Sequence Changes in a Minibinder Against a Speedy Protein A-like Target

The target is speedy protein A-like isoform X1 from Cynipoidea, possibly a single domain of it.

Target sequence: MSLNFVFKAVSGVLGKMNRNFNFKSCLIDDSGLKKNVLNIKPWQVENFFKIIDEDLAQFFKYDKCCRIADNYLIAMVFIYFIRADFEVEEYTPLNFLAALHLALDMEEDDDNLHSQLQRWLNANDATSYILDERNRVFQRIGYRGSISRKCCESIIRRINPNHSVWRRLRHTNHSGAISVYSRKRNMCPRCLQTDFFLESPTMDSKLSTRNS

Starting binder sequence, the first baseline: SLEEEKEELFKEADQLMELVKGNPIFKELRKIIKDFIKNLEKAEDQLALEFAHAEFIYLMNKEVKKLMKELQ

Backbone model:
Amino acid sequence: MSLNFVFKAVSGVLGKMNRNFNFKSCLIDDSGLKKNVLNIKPWQVENFFKIIDEDLAQFFKYDKCCRIADNYLIAMVFIYFIRADFEVEEYTPLNFLAALHLALDMEEDDDNLHSQLQRWLNANDATSYILDERNRVFQRIGYRGSISRKCCESIIRRINPNHSVWRRLRHTNHSGAISVYSRKRNMCPRCLQTDFFLESPTMDSKLSTRNS
Amino acid sequence: SLEEEKEELFKEADQLMELVKGNPIFKELRKIIKDFIKNLEKAEDQLALEFAHAEFIYLMNKEVKKLMKELQ
Repeated sequence: MSLNFVFKAVSGVLGKMNRNFNFKSCLIDDSGLKKNVLNIKPWQVENFFKIIDEDLAQFFKYDKCCRIADNYLIAMVFIYFIRADFEVEEYTPLNFLAALHLALDMEEDDDNLHSQLQRWLNANDATSYILDERNRVFQRIGYRGSISRKCCESIIRRINPNHSVWRRLRHTNHSGAISVYSRKRNMCPRCLQTDFFLESPTMDSKLSTRNS
Repeated sequence: SLEEEKEELFKEADQLMELVKGNPIFKELRKIIKDFIKNLEKAEDQLALEFAHAEFIYLMNKEVKKLMKELQ
């Protein structure tokens, strides 16, 4: 039996199984006024995680403390890709980072995190302005930027659940308002650095002088 | 029902195993199918079944693409 016959036959069975598949039980998008069942296909999962594993491997090394992109925000990015109804060609690192910027806009008050995305793009020869791309994604999803914690938790638990991206938890030294108001910052146990290493310093002299 | 869906998936897994038995180049495909069958046997609810199904399709398509590229 020829190898081409076997590949065609296998692909035929897999195609049937794929057409019959739905994530019905766990993937409810409750973005406000109406709950919708998310229709997520395996090719969407495959291409989304290909961006993470291949195209953005260096970005995730840069963000090793999970400061810009924790598991919750990455789940939001995935849901934005589904809401946008992106074609396979639109599963790109630029669209990923644009959606991540949108997720940060919806969930975080720390402007330093937003500037880190543009800085990373600039250092990697991107010609795109991230805010323009964020606005395009926001328009594409019909301005439905809110995502419930239940929906995010369902994605984390159910979509490619063994992937290391879902273990990206932001350390408390990097979370929220406490890090903004602390003048004595503990080193993060994951990266052995202070929060200031990842910030674009505006040369806040209050943080740089311990003798004053 | 959960058991009816499991029976259909077992049937499709057996069909795939028959297609890829015997030839050494399909060893990884057979491993993916065997792991899927184990995951189906362990699935206690609809959620576990859905994730086993999705993972299986992903891994099978990835391996088929790899083999087609290598063998042209």

The structures and the effect of every sequence change described here were computed with a prediction model; none was measured.

1. The first variant carried Glu12Asp + Leu71Ala, and when tested in the model it was predicted to come out ahead of the baseline. The starting design had no reliably placed complex, so its earlier contacts cannot be described. In the variant, binder Asp12, on helix 1, formed a salt bridge with target Lys16 and lay against Met17. Ala71, near the end of helix 3, only grazed target Phe7. Opposite charges at Asp12 and Lys16 plausibly helped, but the two substitutions were not separated. Both were carried forward.

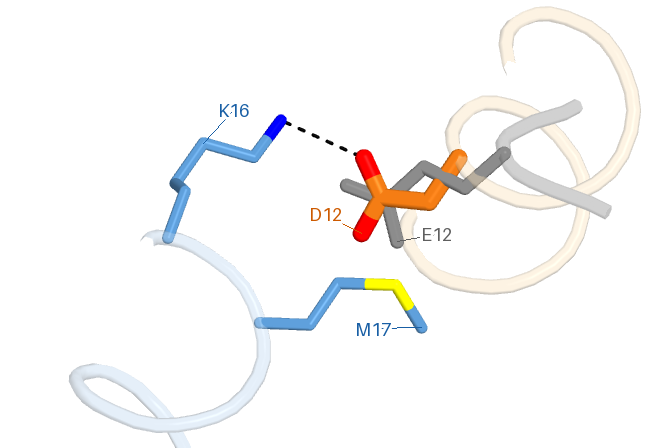
Close-up of Glu12Asp with target residues Lys16 and Met17; the old side chain is gray, the new one orange and the target's residues blue. These views use one predicted model apiece and draw its polar contacts as dashes; some don't hold up in repeat predictions, and the text doesn't count them.

2. When Leu47Glu + Val64Ile was introduced, the complex with the target was predicted to be no different. Both positions are on helix 3. Leu47 had rested on target Arg158; Glu47 kept that contact and added salt bridges with Arg157 and Arg158. Val64 had made slight contact with Phe7, Val10 and Ser11, whereas the larger Ile64 packed firmly against Phe7 and Val10. These apparent gains brought no predicted improvement, and the contacts do not explain why. The baseline was retained.

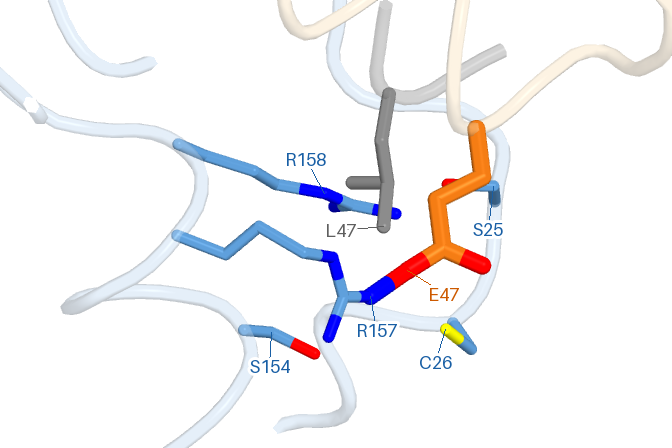
Close-up of Leu47Glu with target residues Ser25, Cys26, Ser154, Arg157 and Arg158.

3. Should the binder carry Asp12Ser + Gln46Asp + Phe51Glu, its affinity for the target was predicted to hold steady. Ser12 kept the contact with target Met17 but, being uncharged, lost the salt bridge with Lys16. On helix 3, Gln46 had packed on Ser25, while Asp46 only brushed Lys24; Phe51 had packed on Arg158, while Glu51 found no steady partner. The binder also shifted. Leu49 gained Phe21 and Phe56 gained Leu14, though Ile57 lost Met17. The new nonpolar contacts may have offset the losses. The baseline did not change.

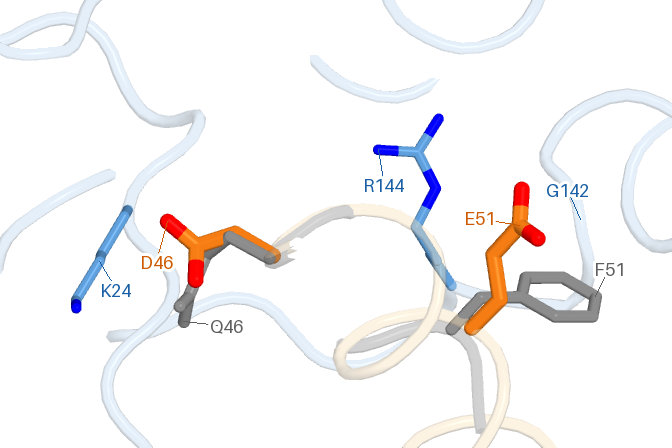
Close-up of Phe51Glu and Gln46Asp with target residues Lys24, Gly142 and Arg144, the old binder laid onto the new pose.

4. With Ile57Gln + Leu67Glu, both on helix 3, the binder's predicted affinity for the target stayed where it was. Ile57 had packed on target Met17 and Asn18. Gln57 packed on Leu14 and Asn18, and its side chain hydrogen-bonded to the backbone of Leu14. Position 67 touched Phe7 before and after. Elsewhere, Leu9 and Leu49 gained Phe21 and Phe56 gained Leu14, but Glu50 lost Ser25 and His53 lost its hydrogen bond to the backbone of Met17. Gln57's new polar contact may have made up for the lost nonpolar one. Neither substitution was kept.

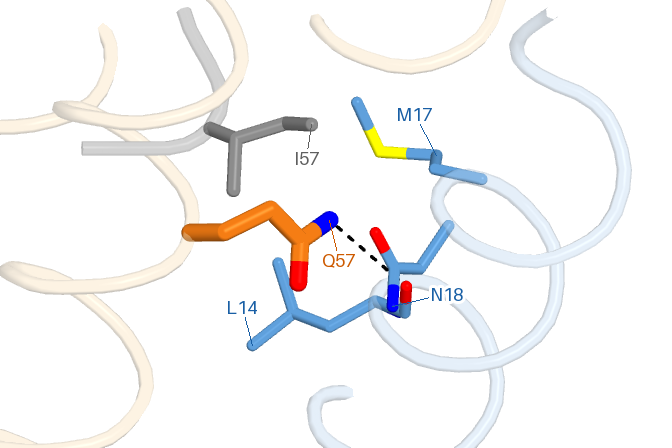
Close-up of Ile57Gln with target residues Leu14, Met17 and Asn18.

5. After Glu5Trp + Leu16Ile + Phe51Tyr, the binder was predicted to bind as before. On helix 1, Glu5 had paired with target Lys24; Trp5 packed on Phe21 instead, exchanging a charged contact for an aromatic one. Ile16 kept Val10 and Val13 and added Leu14. On helix 3, Phe51 gave up Arg158, and Tyr51 made only light contact with Phe23. The pose moved, with Leu9 gaining Phe21 and Phe56 gaining Leu14, while Glu50 lost Ser25 and Ile57 lost Met17. Gains and losses appear to have balanced. The baseline stood.

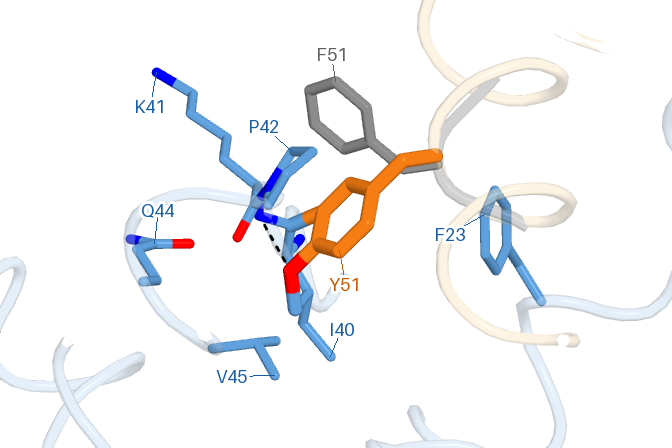
Close-up of Phe51Tyr with target residues Phe23, Ile40, Lys41, Pro42, Gln44 and Val45, the old binder laid onto the new pose.

6. Due to Phe51Trp + Met60Tyr, the interaction was predicted to be undermined. Both residues sit on helix 3: Phe51 had packed on target Arg158 and Met60 on Leu14. The model found no dependable placement for the variant, so the new side chains cannot be assigned contacts. The larger rings may have fitted poorly, but which substitution mattered is unknown. The baseline was retained.

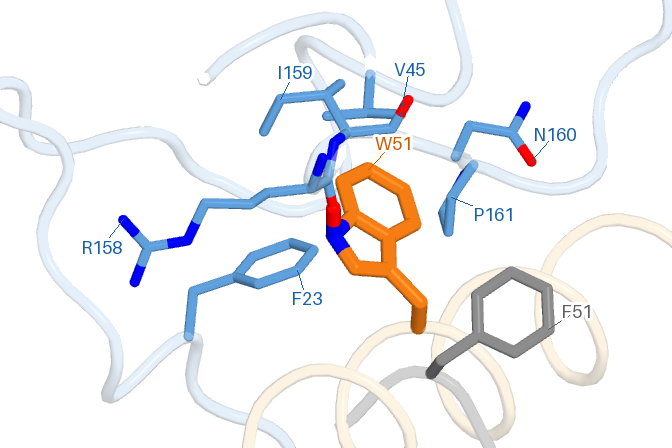
Close-up of Phe51Trp with target residues Phe23, Val45, Arg158, Ile159, Asn160 and Pro161.

7. If Asp12Tyr + Ala48Gln + Met60Glu was tested, it was predicted to come out far behind the baseline. Asp12 had held its salt bridge with target Lys16 and its contact with Met17, Ala48 had touched nothing steadily, and Met60 had packed on Leu14. Once again the complex could not be placed with confidence. A charged Glu60 would suit nonpolar Leu14 poorly, which is one possible reason, but the three substitutions were not tested apart. None was kept.

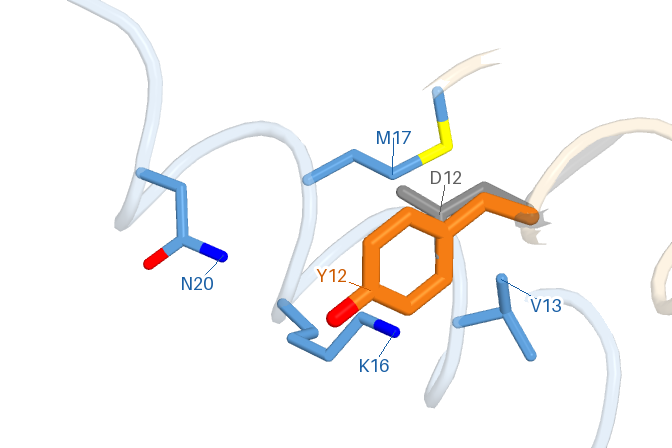
Close-up of Asp12Tyr with target residues Val13, Lys16, Met17 and Asn20, the variant laid onto the earlier design's pose.

8. When Leu16Phe + Phe26Tyr + Phe51Tyr was introduced, the complex with the target was predicted to be far weaker. Leu16 had packed on target Val10 and Val13. Phe26, in the loop after helix 1, had packed on Leu3, Val6 and Phe7, and Phe51 on Arg158. The variant's pose was too uncertain to show what replaced these contacts. Tyr26 would bring a polar hydroxyl to a greasy patch, a plausible but unisolated cost. The baseline remained in place.

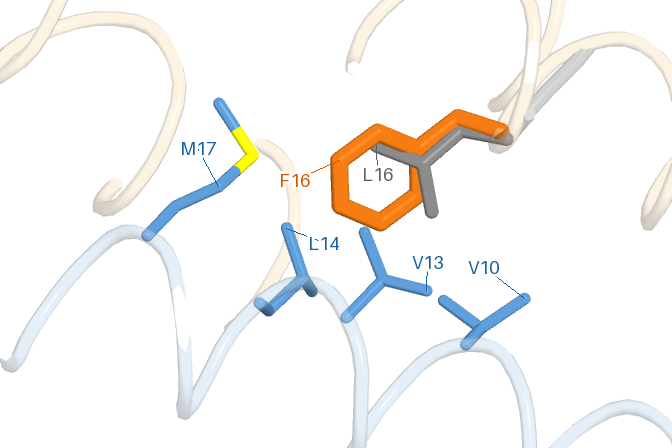
Close-up of Leu16Phe with target residues Val10, Val13, Leu14 and Met17, the variant laid onto the earlier design's pose.

9. Should the binder carry Phe36Lys + Glu50Asp + Leu67Tyr, its affinity for the target was predicted to fall. Phe36, on helix 2, had packed on target Met17, and Leu67, on helix 3, on Phe7. Glu50 had been busier: it touched Phe21, Phe23, Lys24 and Ser25, and hydrogen-bonded to Ser25 and to the backbone of Lys24 and Ser25. No trustworthy pose emerged for the variant. Asp50 is one carbon shorter and may not have reached those partners, though the other two changes could equally be responsible. The baseline was unchanged.

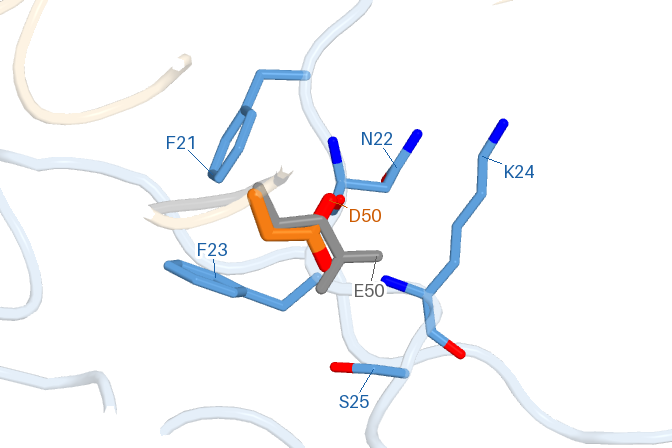
Close-up of Glu50Asp with target residues Phe21, Asn22, Phe23, Lys24 and Ser25, the variant laid onto the earlier design's pose.

10. With Val20Glu + Gln46Leu + Met68Leu, the binder's affinity for the target was predicted to fall. Val20, on helix 1, had lightly touched target Val6 and Val10; on helix 3, Gln46 had packed on Ser25 and Met68 on Phe7. The new contacts could not be resolved. Placing a charge beside two valines is a likely penalty, but the variant does not isolate it. All three substitutions were dropped.

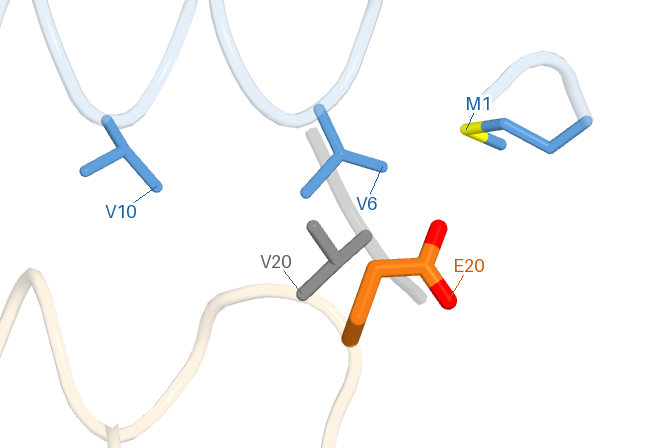
Close-up of Val20Glu with target residues Met1, Val6 and Val10.

11. After Leu19Met + Phe26Tyr + Phe56Tyr, the binder was predicted to bind much more loosely. Leu19, on helix 1, had packed on target Ala9 and Val10, Phe26 on Leu3, Val6 and Phe7, and Phe56, on helix 3, on Met17. The model gave no firm pose. Phe26Tyr had also been present in the eighth trial's variant, so its polar hydroxyl is a reasonable suspect, although it was never tested alone. The baseline was kept.

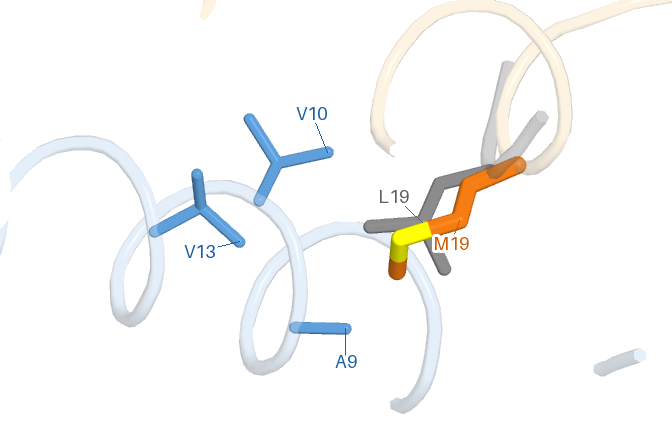
Close-up of Leu19Met with target residues Ala9, Val10 and Val13, the variant laid onto the earlier design's pose.

12. Due to Asp12Tyr + Leu19Ile + Glu55Met, the interaction was predicted to be greatly reinforced. Tyr12 gave up the salt bridge with target Lys16 but packed on Val13, Lys16 and Met17 and hydrogen-bonded to Asn20. Ile19 kept Ala9 and lost Val10. On helix 3, Glu55 had touched nothing steadily, whereas Met55 packed on Pro42, Val45 and Glu46. The pose shifted: Glu5 and Leu9 gained Phe21 and Lys38 gained Asn162, while Gln15 lost Val13 and Glu50 lost Phe21 and Ser25. The broader nonpolar contact of Tyr12 and Met55 probably contributed, in shares that cannot be separated. All three substitutions joined the baseline.

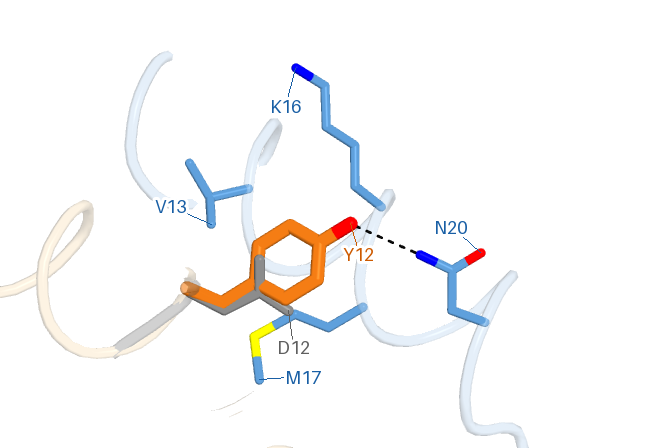
Close-up of Asp12Tyr with target residues Val13, Lys16, Met17 and Asn20, the old binder laid onto the new pose.

13. If Ile19Leu + Val64Leu was tested, it was predicted to come out level with the baseline. Leu19 restored the contact with target Val10 while keeping Ala9, and Leu64 added Val10 to Phe7. His53 gained a hydrogen bond to the backbone of Met17 and Ile57 gained Asn18, but Glu5 lost Phe21 and Tyr12 lost its hydrogen bond to Asn20. These aliphatic side chains are similar in size and polarity, which may be why little changed. Ile19 and Val64 stayed in the baseline.

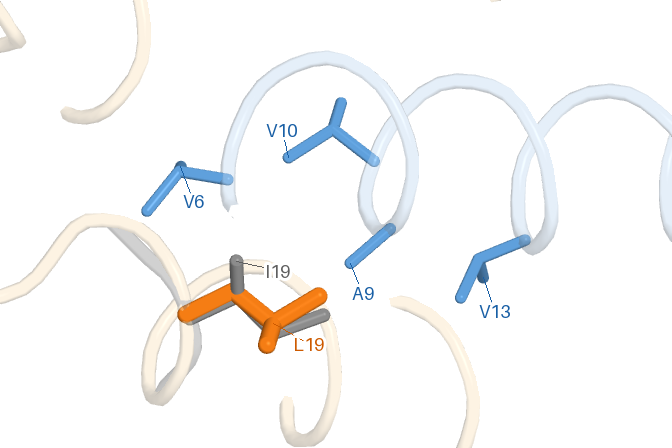
Close-up of Ile19Leu with target residues Val6, Ala9, Val10 and Val13.

14. When Glu8Asn + Leu16Ile + Glu41Lys was introduced, the complex with the target was predicted to be tighter. On helix 1, Glu8 had hydrogen-bonded to target Asn20 and packed on Phe21; Asn8 made no steady contact. Ile16 kept Val10 and Val13 and added Leu14. Position 41, on helix 2, touched nothing steadily either way. Ile19 gained Val10, Glu50 gained Phe21 and Phe51 gained Phe23, while Glu5 and Leu9 lost Phe21 and Tyr12 lost Asn20. The added nonpolar contacts may have helped, but the contacts do not settle which substitution mattered. All three were carried forward.

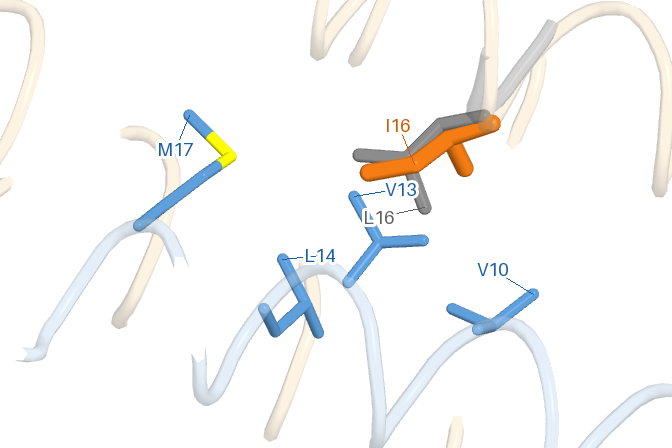
Close-up of Leu16Ile with target residues Val10, Val13, Leu14 and Met17.

15. Should the binder carry Ile25Val + Phe26Leu + Ala48Thr, its affinity for the target was predicted to fall. In the loop after helix 1, Ile25 had packed on target Leu3, and Phe26 on Leu3, Val6 and Phe7; the smaller Val25 and Leu26 only skimmed the same residues. Thr48, on helix 3, still packed on Arg158, and Leu47 gained Leu27. The lost bulk in the loop is the likeliest reason, though the substitutions came together. The baseline was not replaced.

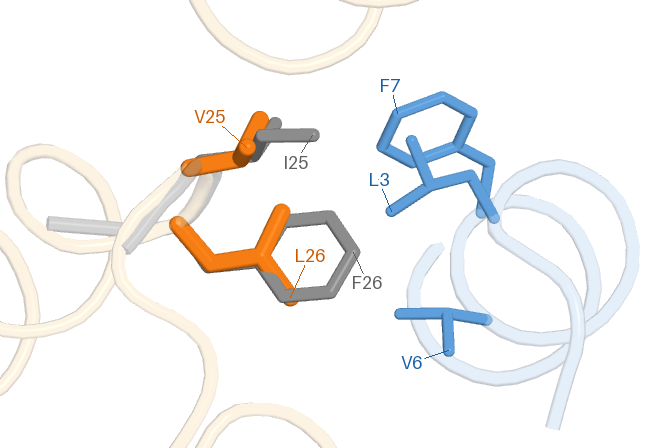
Close-up of Phe26Leu and Ile25Val with target residues Leu3, Val6 and Phe7.

The best design overall was the variant from the fourteenth trial, predicted to bind far better than the starting design.

Best binder sequence: SLEEEKENLFKYADQIMEIVKGNPIFKELRKIIKDFIKNLKKAEDQLALEFAHAMFIYLMNKEVKKLMKEAQ

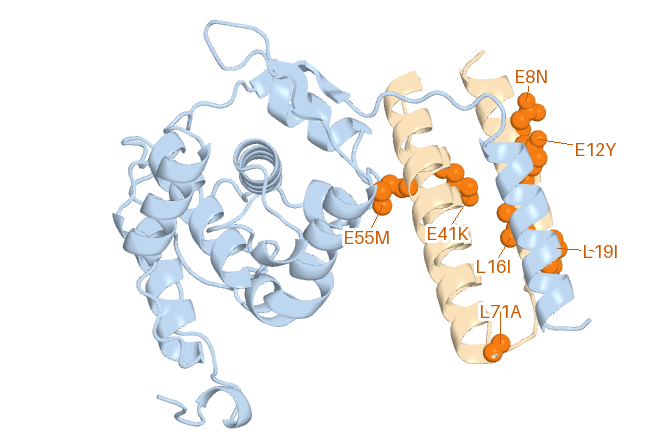
The whole final complex, with the target pale blue, the binder pale orange and the side chains that differ from the start shown as orange spheres.

What this target wants from a binder, according to the predictions, is first a nonpolar face. Target Leu3, Val6, Phe7, Ala9, Val10, Val13 and Leu14 favor aliphatic side chains at binder positions 16, 19 and 64, where close relatives often served equally well. Position 26 favors Phe: variants with Tyr or Leu there all fared worse, always in company with other changes. Position 12 tolerated Asp or Ser, and Tyr12 belonged both to a failed variant and to the greatest gain, so its value seems to depend on its companions. Met55 is favored, with similar doubt, for reaching Pro42, Val45 and Glu46.

Polar groups suit the rim. In the best design, Asp45 paired with target Arg157 and Arg158, Lys62 paired with Glu46, and Tyr58 hydrogen-bonded to Glu46. Positions 47 and 57 accepted either nonpolar or polar side chains without predicted gain. Position 51 was hard to read: Glu was tolerated, Tyr gave mixed results and Trp appeared only in a weaker variant. The predictions advise caution with charge at positions 20 and 60, with shortening Glu50, and with trimming the loop side chains at 25 and 26, though none of these was tested alone.